# Antibody Fv design against a YdhG-like domain-containing protein

Target, a YdhG-like domain-containing protein: MKQLDDFYLKQEEPVKGVFLALKDIILKQDHNITHVLKYGMPFFCYKGKMFCYLWIHKKLKQPYIGIVEGKHFDEPFLIQEARSRMKIMMLNAGKDLPLEQIESILQKALNLYRSGIIKV

Starting Fv, with the heavy chain (HC) and light chain (LC) each numbered sequentially: VH: EVQLVQSGAEVKKPGESLKISCKGSGYDFTGYFIGWVRQMPGKGLEWMGDIFPYNSFITYSEKFKVQVTISADKSISTAYLQWSSLKASDTAMYYCARLEDNPDFDMNIPYEYWGQGTLVTVSS VL: DIVMTQTPLSLSVTPGQPASISCRSSQSLLDDSGDNLLHWYLQKPGQSPQLLIYKASNRASGVPDRFSGSGSGTDFTLKISRVEAEDVGVYYCSQTYERPITFGQGTKVEIK

Folding the sequences together gives this model.
Amino acid sequence: MKQLDDFYLKQEEPVKGVFLALKDIILKQDHNITHVLKYGMPFFCYKGKMFCYLWIHKKLKQPYIGIVEGKHFDEPFLIQEARSRMKIMMLNAGKDLPLEQIESILQKALNLYRSGIIKV
Amino acid sequence: EVQLVQSGAEVKKPGESLKISCKGSGYDFTGYFIGWVRQMPGKGLEWMGDIFPYNSFITYSEKFKVQVTISADKSISTAYLQWSSLKASDTAMYYCARLEDNPDFDMNIPYEYWGQGTLVTVSS
Amino acid sequence: DIVMTQTPLSLSVTPGQPASISCRSSQSLLDDSGDNLLHWYLQKPGQSPQLLIYKASNRASGVPDRFSGSGSGTDFTLKISRVEAEDVGVYYCSQTYERPITFGQGTKVEIK
């Protein structure tokens, strides 16, 4: 818990505001979501199973949402790169968050777990 | 071609301050965790903490959290380990190491690249 | 914190003979993806540690195929099919399942 708070506090603006907003958005999507530090990174779990995370793209230096089971989705805004399982949604810290798009993909991802496609 | 080069050996007295460095080259320094590992004479390896240099996100081992400060200067691709007041018990070899990133979420692939070590000797 | 326990702590091996080192963790290192986040390092005399095996069974680049890793959950093994003089040093297991990252006590391997 304390190390998670440090993650958010250590971010520089405008990325700090983006990550704090995303944390609140993700946690509001379902009461079964928990927020934990895994692999040195801020993860969100549905009933103990990882479903998404927040990080910085190495080359683009912009924040993104990682969708753990991203291979189940073909939306053009989800980027695979060299990943085999996960996909990422890039964000631009200098612009307003695409809230409807974010909430749509988060709910689609959670439905994999709710329906039992991804076993919890 | 990935290299981590540490600052040279140090001989200090108790109560003195010290800052040792780890310079990364051959890769994008800001995109990988840099960890610090202590090895006391004749002893095993102890993880002290790590830093993600892009945003200075730091995780400490609880044992070392109040003893040292981890930092980085991304403009010169360098991570630091720092004491405000050395003790004789800080005598050890100190390594930096890089955590490899992986697209399929193998970002916690262990430390593949290590610095050569910095021997710190603190004697009264 | 996850405690890593190695056995034996010391091993003396006739050249050309096999060696086996065990590592036990205080909790499962198997993650959601099915990866065991257990790794093996060799520290040769006077050198920095070097990665041998990652995720229980994957050889790092340049590591000879006489080194192999196995195990899952809490019990892991490093095997050297034929020990050579260059294999002397201290072997450590380590976990990256959670922070703090922790190491076993080390196993010193010598040629007798």
């Amino acid at each position: 818990m304390k190390q998670l708070d440090d993650f958010y506090l250590k971010q520089e603006e405008p990325v700090k505001g983006v990550f704090l907003a995303l944390k609140d958005i993700i946690l509001k999507q379902d009461h079964n979501i928990t927020h934990v530090l895994k692999y040195g990174m801020p993860f969100f779990c549905y009933k103990g199973k990882m479903f998404c995370y927040l990080w910085i793209h190495k080359k683009l230096k912009q924040p993104y949402i990682g969708i753990v089971e991203g291979k189940h989705f073909d939306e053009p805004f989800l980027i695979q790169e060299a990943r085999s399982r996960m996909k990422i949604m890039m964000l631009n810290a200098g612009k307003d968050l695409p809230l409807e798009q974010i909430e749509s993909i988060l709910q689609k991802a959670l439905n994999l777990y709710r329906s039992g496609i991804i076993k919890v | 071609e990935v290299q981590l080069v540490q600052s040279g050996a140090e001989v200090k007295k108790p109560g003195e301050s010290l800052k040792i460095s780890c310079k990364g080259s051959g890769y994008d320094f800001t995109g990988y965790f840099i960890g610090w590992v202590r090895q006391m004479p004749g002893k095993g390896l102890e993880w002290m903490g790590d830093i993600f240099p892009y945003n200075s996100f730091i995780t400490y081992s609880e044992k070392f959290k109040v003893q040292v400060t981890i930092s980085a200067d991304k403009s010169i691709s360098t991570a630091y380990l720092q004491w405000s007041s050395l003790k004789a018990s800080d005598t050890a070899m100190y390594y930096c190491a890089r955590l490899e990133d992986n697209p399929d979420f193998d970002m916690n692939i262990p430390y593949e690249y290590w610095g050569q070590g910095t021997l710190v000797t603190v004697s009264s | 914190d996850i405690v890593m326990t190695q056995t034996p702590l010391s091993l003396s091996v006739t050249p050309g003979q096999p060696a086996s080192i065990s590592c036990r963790s205080s909790q499962s290192l198997l993650d959601d993806s099915g990866d065991n986040l257990l790794h093996w390092y060799l520290q040769k005399p006077g050198q920095s540690p070097q990665l041998l095996i990652y995720k229980a069974s994957n050889r790092a680049s340049g590591v000879p195929d006489r080194f192999s890793g196995s195990g899952s959950g809490t019990d892991f093994t490093l095997k050297i099919s034929r020990v050579e003089a260059e294999d002397v040093g201290v072997y450590y297991c380590s976990q990256t399942y959670e922070r703090p990252i922790t190491f076993g006590q080390g196993t010193k391997v010598e040629i007798k």

Every structure and binding effect described here was predicted by computation, not measured.

## Round 1: HC Phe57 to Thr

Swapping HC Phe57 to Thr was predicted to diminish binding relative to the starting design. This CDR-H2 phenylalanine had rested against target Phe7 and Leu37. The threonine could not be placed reliably, but a small polar side chain probably covered that hydrophobic patch poorly. The swap was dropped.

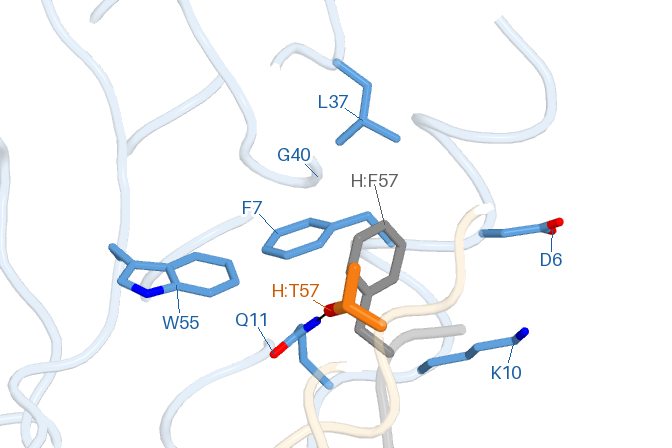
HC Phe57 to Thr near target Phe7 and Leu37, with the old side chain gray, the new one orange and target residues blue. Here and below, any dashes link polar atoms that lie close in one sampled model; only those that persist from model to model count as bonds in the text.

## Round 2: HC Phe33 to Lys and HC Ser56 to Glu

With HC Phe33 to Lys and HC Ser56 to Glu, predicted affinity was much lower. The CDR-H1 ring had lain against target Gly40 and Trp55, while the CDR-H2 serine only grazed target Lys10. Putting a charge in place of that ring may have been costly, but no dependable structure emerged and neither swap was isolated. Both were discarded.

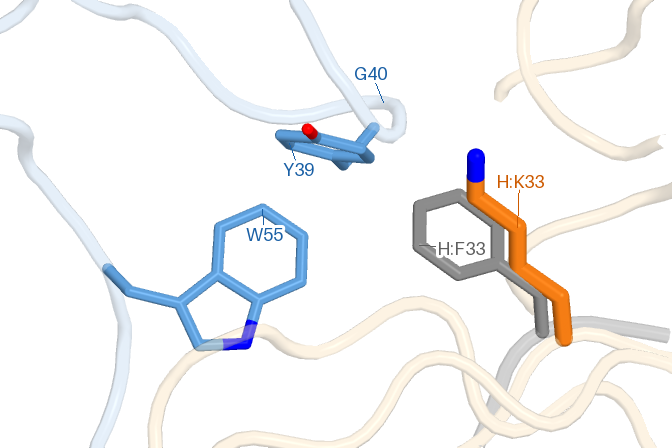
HC Phe33 to Lys beside target Tyr39, Gly40 and Trp55.

## Round 3: HC Phe33 to Thr

HC Phe33 to Thr lowered predicted affinity, so the starting design stayed. Although the new contacts were uncertain, threonine plausibly offered target Gly40 and Trp55 too little surface to replace a flat aromatic ring.

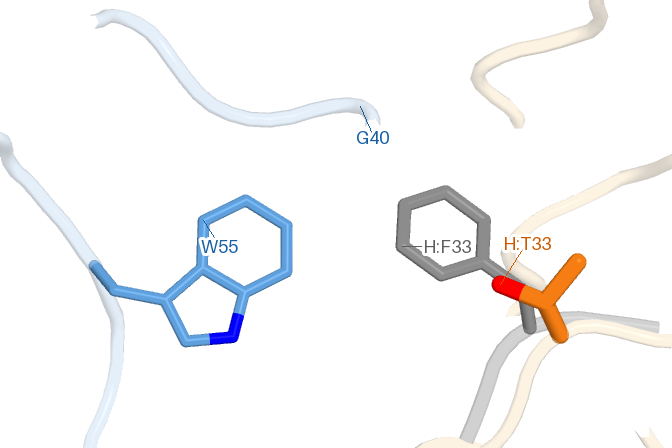
HC Phe33 to Thr with target Gly40 and Trp55.

## Round 4: HC Phe57 to Ile and LC Asp32 to Ser

Together, HC Phe57 to Ile and LC Asp32 to Ser were predicted to diminish binding sharply, and neither was kept. The pair removed the ring on target Phe7 and Leu37, along with a CDR-L1 aspartate that touched target Lys49 and Met50 and hydrogen-bonded to the Met50 backbone. The variant's pose was unresolved, and either change could have been responsible.

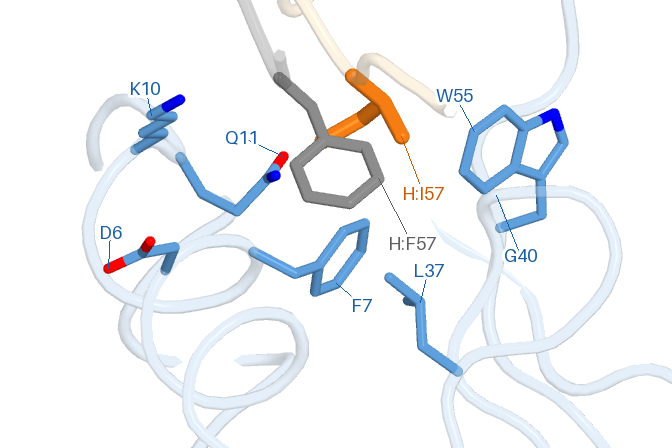
HC Phe57 to Ile near target Asp6, Phe7 and Leu37.

## Round 5: LC Arg99 to Lys

Predicted affinity was lower after LC Arg99 to Lys, which was set aside. The CDR-L3 arginine had only brushed target Tyr39 and Gly40, and lysine preserved its charge. With no trustworthy placement for the lysine, the contacts did not explain the loss.

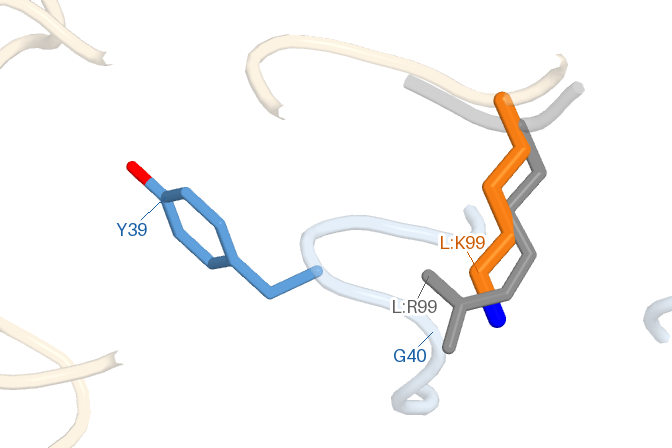
LC Arg99 to Lys beside target Tyr39 and Gly40.

## Round 6: HC Gly31 to Glu and HC Phe57 to Met

Combining HC Gly31 to Glu with HC Phe57 to Met gave much lower predicted affinity, leaving the start as the best design so far. The CDR-H1 glycine had been in marginal contact with target Lys58. Glutamate could in principle pair with that lysine, but the structure was too uncertain to tell. Losing the ring on target Phe7 and Leu37 was again a possible cause.

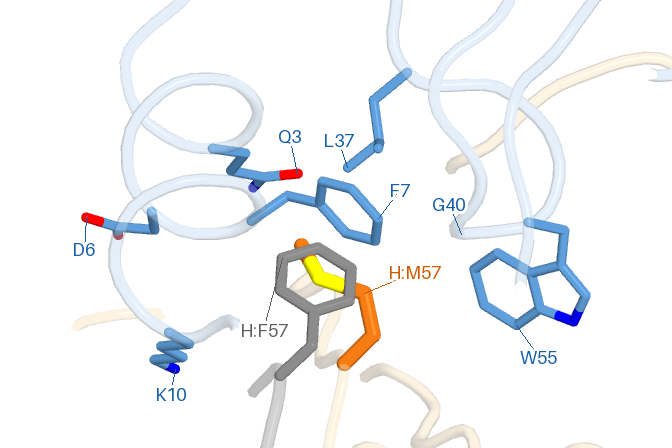
HC Phe57 to Met among target Phe7, Lys10 and Leu37.

## Round 7: HC Phe52 to Tyr

HC Phe52 to Tyr was predicted to boost binding and was carried forward. This CDR-H2 residue still packed against target Trp55 and now also hydrogen-bonded to it. Elsewhere, HC Asp104 gained contact with target Arg83. The likely benefit was a hydroxyl added without giving up the ring.

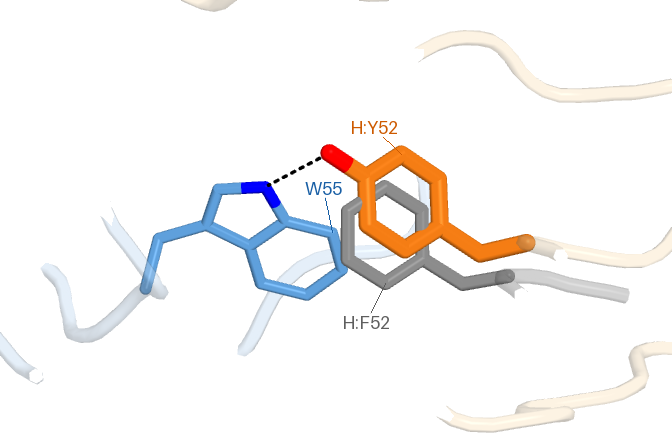
HC Phe52 to Tyr next to target Trp55.

## Round 8: LC Ser33 to Leu

With LC Ser33 to Leu, predicted affinity was much higher than that of the round 7 design, in which this CDR-L1 serine scarcely reached target Arg85. Leucine settled against target Met50, Arg85 and Met86, and its backbone hydrogen-bonded to Arg85. A larger nonpolar side chain apparently suited the two methionines.

CDR-H3 contacts shifted too. HC Asn102 met target Met41, HC Pro103 met target Tyr39, and HC Asp104 hydrogen-bonded to target Tyr53, while HC Phe105 left target Tyr39. This became the best design so far.

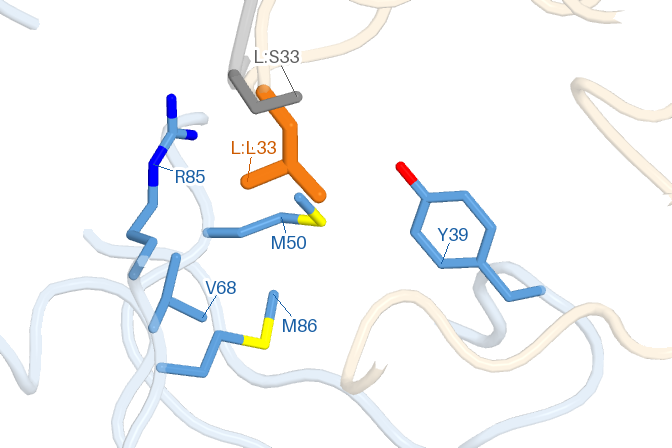
LC Ser33 to Leu with target Met50, Arg85 and Met86.

## Round 9: HC Asp28 to Leu and HC Phe33 to Leu

The CDR-H1 pair HC Asp28 to Leu and HC Phe33 to Leu was predicted to diminish binding greatly. A salt bridge to target Lys61 gave way to faint contact with target Lys58 and Lys61. HC Leu33 found no stable partner where the ring had met target Gly40 and Trp55. HC Asp101 also left target Tyr39, and LC Leu33 left target Met50. Both swaps removed interactions, so the cost could not be apportioned, and both were dropped.

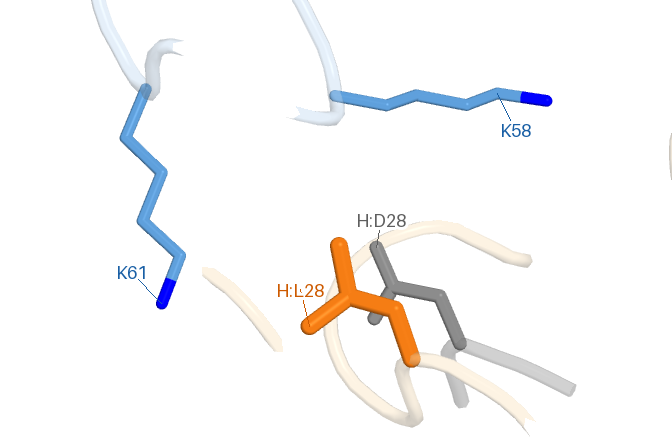
HC Asp28 to Leu near target Lys58 and Lys61.

## Round 10: LC Asp32 to Tyr

LC Asp32 to Tyr made predicted affinity much lower and was not retained. Tyrosine spread over target Met50, Val68 and Met86 but lacked the aspartate's hydrogen bond to the Met50 backbone. Neighbouring LC Leu33 lost target Met86, suggesting that the ring competed for surface already in use.

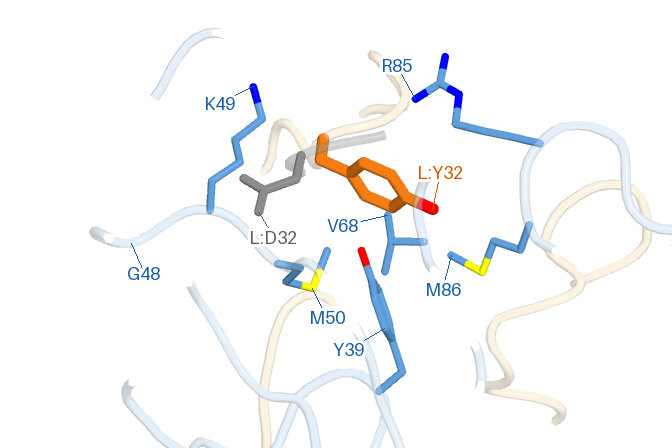
LC Asp32 to Tyr beside target Met50, Val68 and Met86.

## Round 11: LC Leu33 to Val

Changing LC Leu33 to Val was predicted to diminish binding. Valine still touched target Arg85 but lost the backbone hydrogen bond to it, and appeared too short to reach target Met50 and Met86. HC Asn55 and Asn102 lost their respective contacts with target Gln11 and Met41, and HC Asp104 lost its bond to target Tyr53. Leucine stayed.

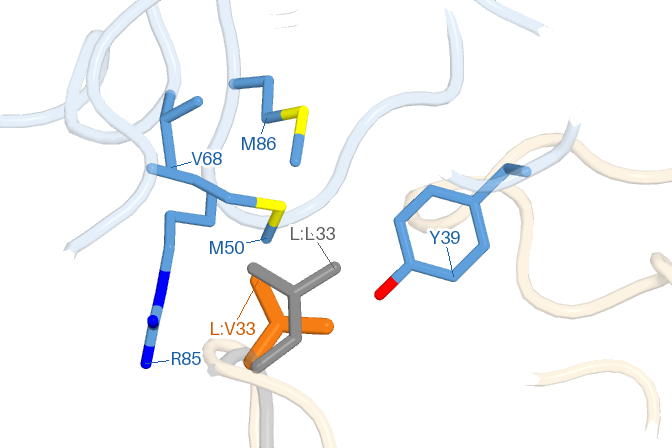
LC Leu33 to Val with target Met50, Arg85 and Met86.

## Round 12: LC Asp31 to Arg

Predicted affinity was lower with LC Asp31 to Arg. The CDR-L1 aspartate had hydrogen-bonded to target Tyr39, whereas arginine merely leaned on it, so an acceptor seemed preferable here. LC Arg99 gained a bond to that tyrosine's backbone, but HC Phe57, Asp101 and Asp104 lost interactions with target Asp6, Tyr39 and Tyr64, respectively. The swap was discarded.

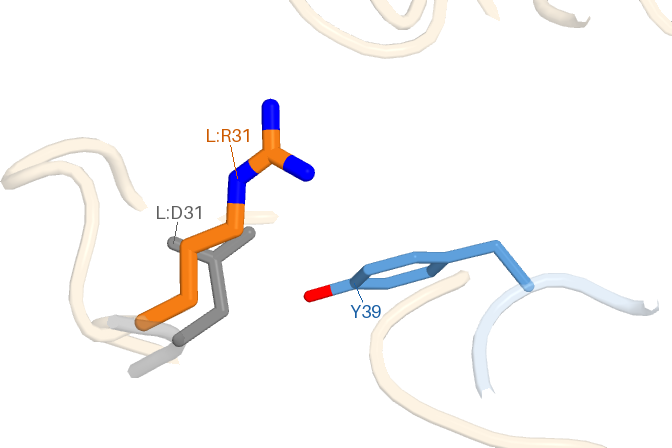
LC Asp31 to Arg next to target Tyr39.

## Round 13: LC Asp32 to Trp

LC Asp32 to Trp was predicted to diminish binding steeply and was dropped. Tryptophan contacted target Tyr39, Phe43, Met50, Val68 and Met86, and its backbone bonded to target Arg85. LC Arg99 also gained a bond to the target Tyr39 backbone.

However, the hydrogen bond to the target Met50 backbone vanished, as did the one between LC Asp31 and target Tyr39. LC Leu33 lost target Met50, and HC Asn102 lost target Met41. As with tyrosine, broader contact seemingly could not repay the interactions it displaced.

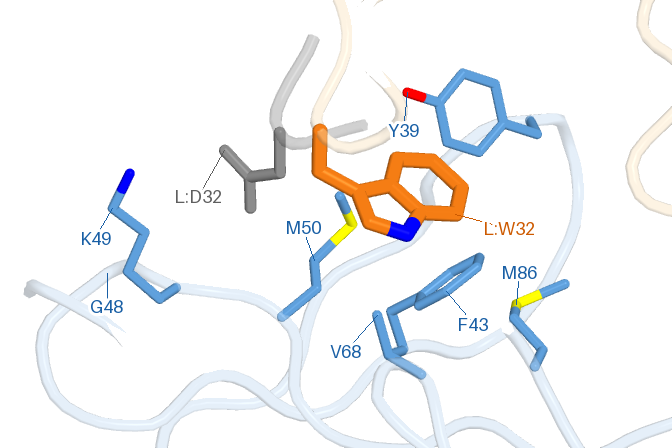
LC Asp32 to Trp among target Tyr39, Phe43, Met50, Val68 and Met86.

## Round 14: HC Phe57 to Met

On its own, HC Phe57 to Met gave much lower predicted affinity, and the round 8 design remained the best so far. Methionine still touched target Phe7 and Leu37 but not Asp6, while HC Pro103 gained target Phe43. These modest changes hardly explained so large a drop. A flexible chain may have fitted the patch less closely than a rigid ring.

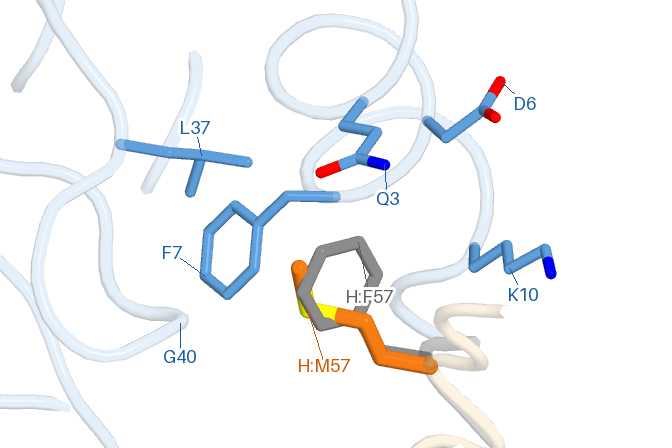
HC Phe57 to Met near target Asp6, Phe7 and Leu37.

## Round 15: HC Phe33 to Trp and LC Asp32 to Gln

Pairing HC Phe33 to Trp with LC Asp32 to Gln was predicted to boost binding, and both were carried forward. Tryptophan kept contact with target Gly40 but not Trp55. Glutamine preserved the packing on target Met50 and the hydrogen bond to its backbone, and added target Lys49. LC Leu37 lost target Tyr39. Retaining an aromatic at one site and a polar group at the other may have mattered, but neither swap could be credited alone.

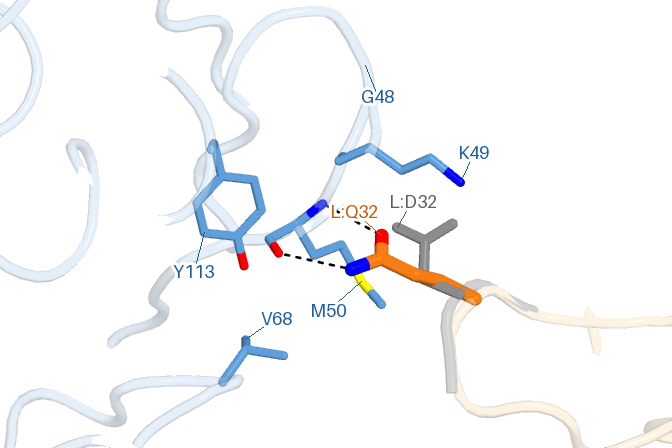
LC Asp32 to Gln beside target Lys49, Met50 and Val68.

## Round 16: HC Tyr52 to Ala

After HC Tyr52 to Ala, predicted affinity was much lower than that of the round 15 design. Tyrosine had packed against target Trp55, by then without the hydrogen bond, and alanine hardly reached it. HC Trp33 picked up target Trp55, and HC Pro103 moved from target Tyr39 to Met41 and Tyr53. HC Asn102 lost target Met41, and HC Asp104 lost its bond to target Tyr53. The rearrangement apparently could not replace the ring, and tyrosine was retained.

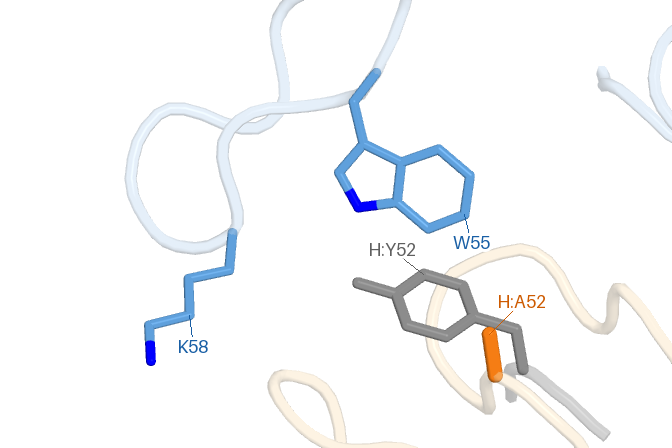
HC Tyr52 to Ala with target Trp55 and Lys58.

## The final design

The round 15 design was the best overall, with much higher predicted affinity than the start and a confidently modelled interface. It carried HC Phe33 to Trp, HC Phe52 to Tyr, LC Asp32 to Gln and LC Ser33 to Leu.

Final sequence: VH: EVQLVQSGAEVKKPGESLKISCKGSGYDFTGYWIGWVRQMPGKGLEWMGDIYPYNSFITYSEKFKVQVTISADKSISTAYLQWSSLKASDTAMYYCARLEDNPDFDMNIPYEYWGQGTLVTVSS VL: DIVMTQTPLSLSVTPGQPASISCRSSQSLLDQLGDNLLHWYLQKPGQSPQLLIYKASNRASGVPDRFSGSGSGTDFTLKISRVEAEDVGVYYCSQTYERPITFGQGTKVEIK

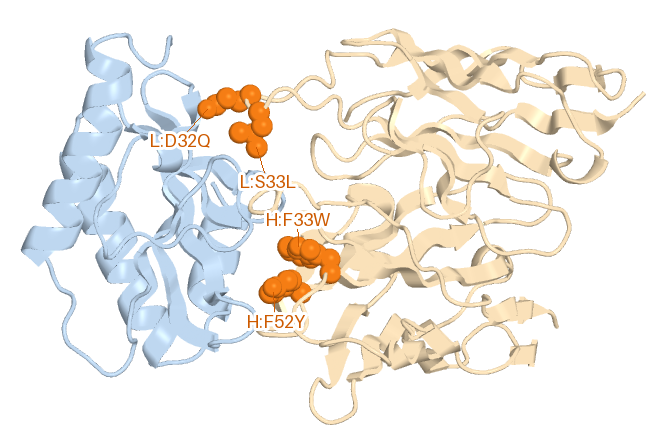
The whole final complex, with the target pale blue, the binder pale orange and side chains that differ from the start as orange spheres.

## What this target wants from a binder

The predictions favored three heavy-chain aromatics: Phe57 against target Phe7 and Leu37, Tyr52 against target Trp55, and Phe33 or Trp33 over target Gly40. In CDR-L1 they favored Asp31 bonding to target Tyr39, Asp32 or Gln32 bonding to the target Met50 backbone, and a nonpolar Leu33 long enough to span target Arg85 and Met86.

Acidic side chains completed the modelled interface. HC Asp28, Glu100 and Asp104 formed salt bridges with target Lys61, Lys58 and Arg83, respectively, and HC Asp104 also hydrogen-bonded to target Tyr53 and Tyr64, although no swap isolated their contributions.

The predictions argued against replacing the three rings with nonaromatic side chains, shortening LC Leu33, putting arginine at LC position 31 or exchanging LC Arg99 for lysine. They also strongly disfavored bulky aromatics at LC position 32, which touched more of the target but gave up the hydrogen bond to its Met50 backbone.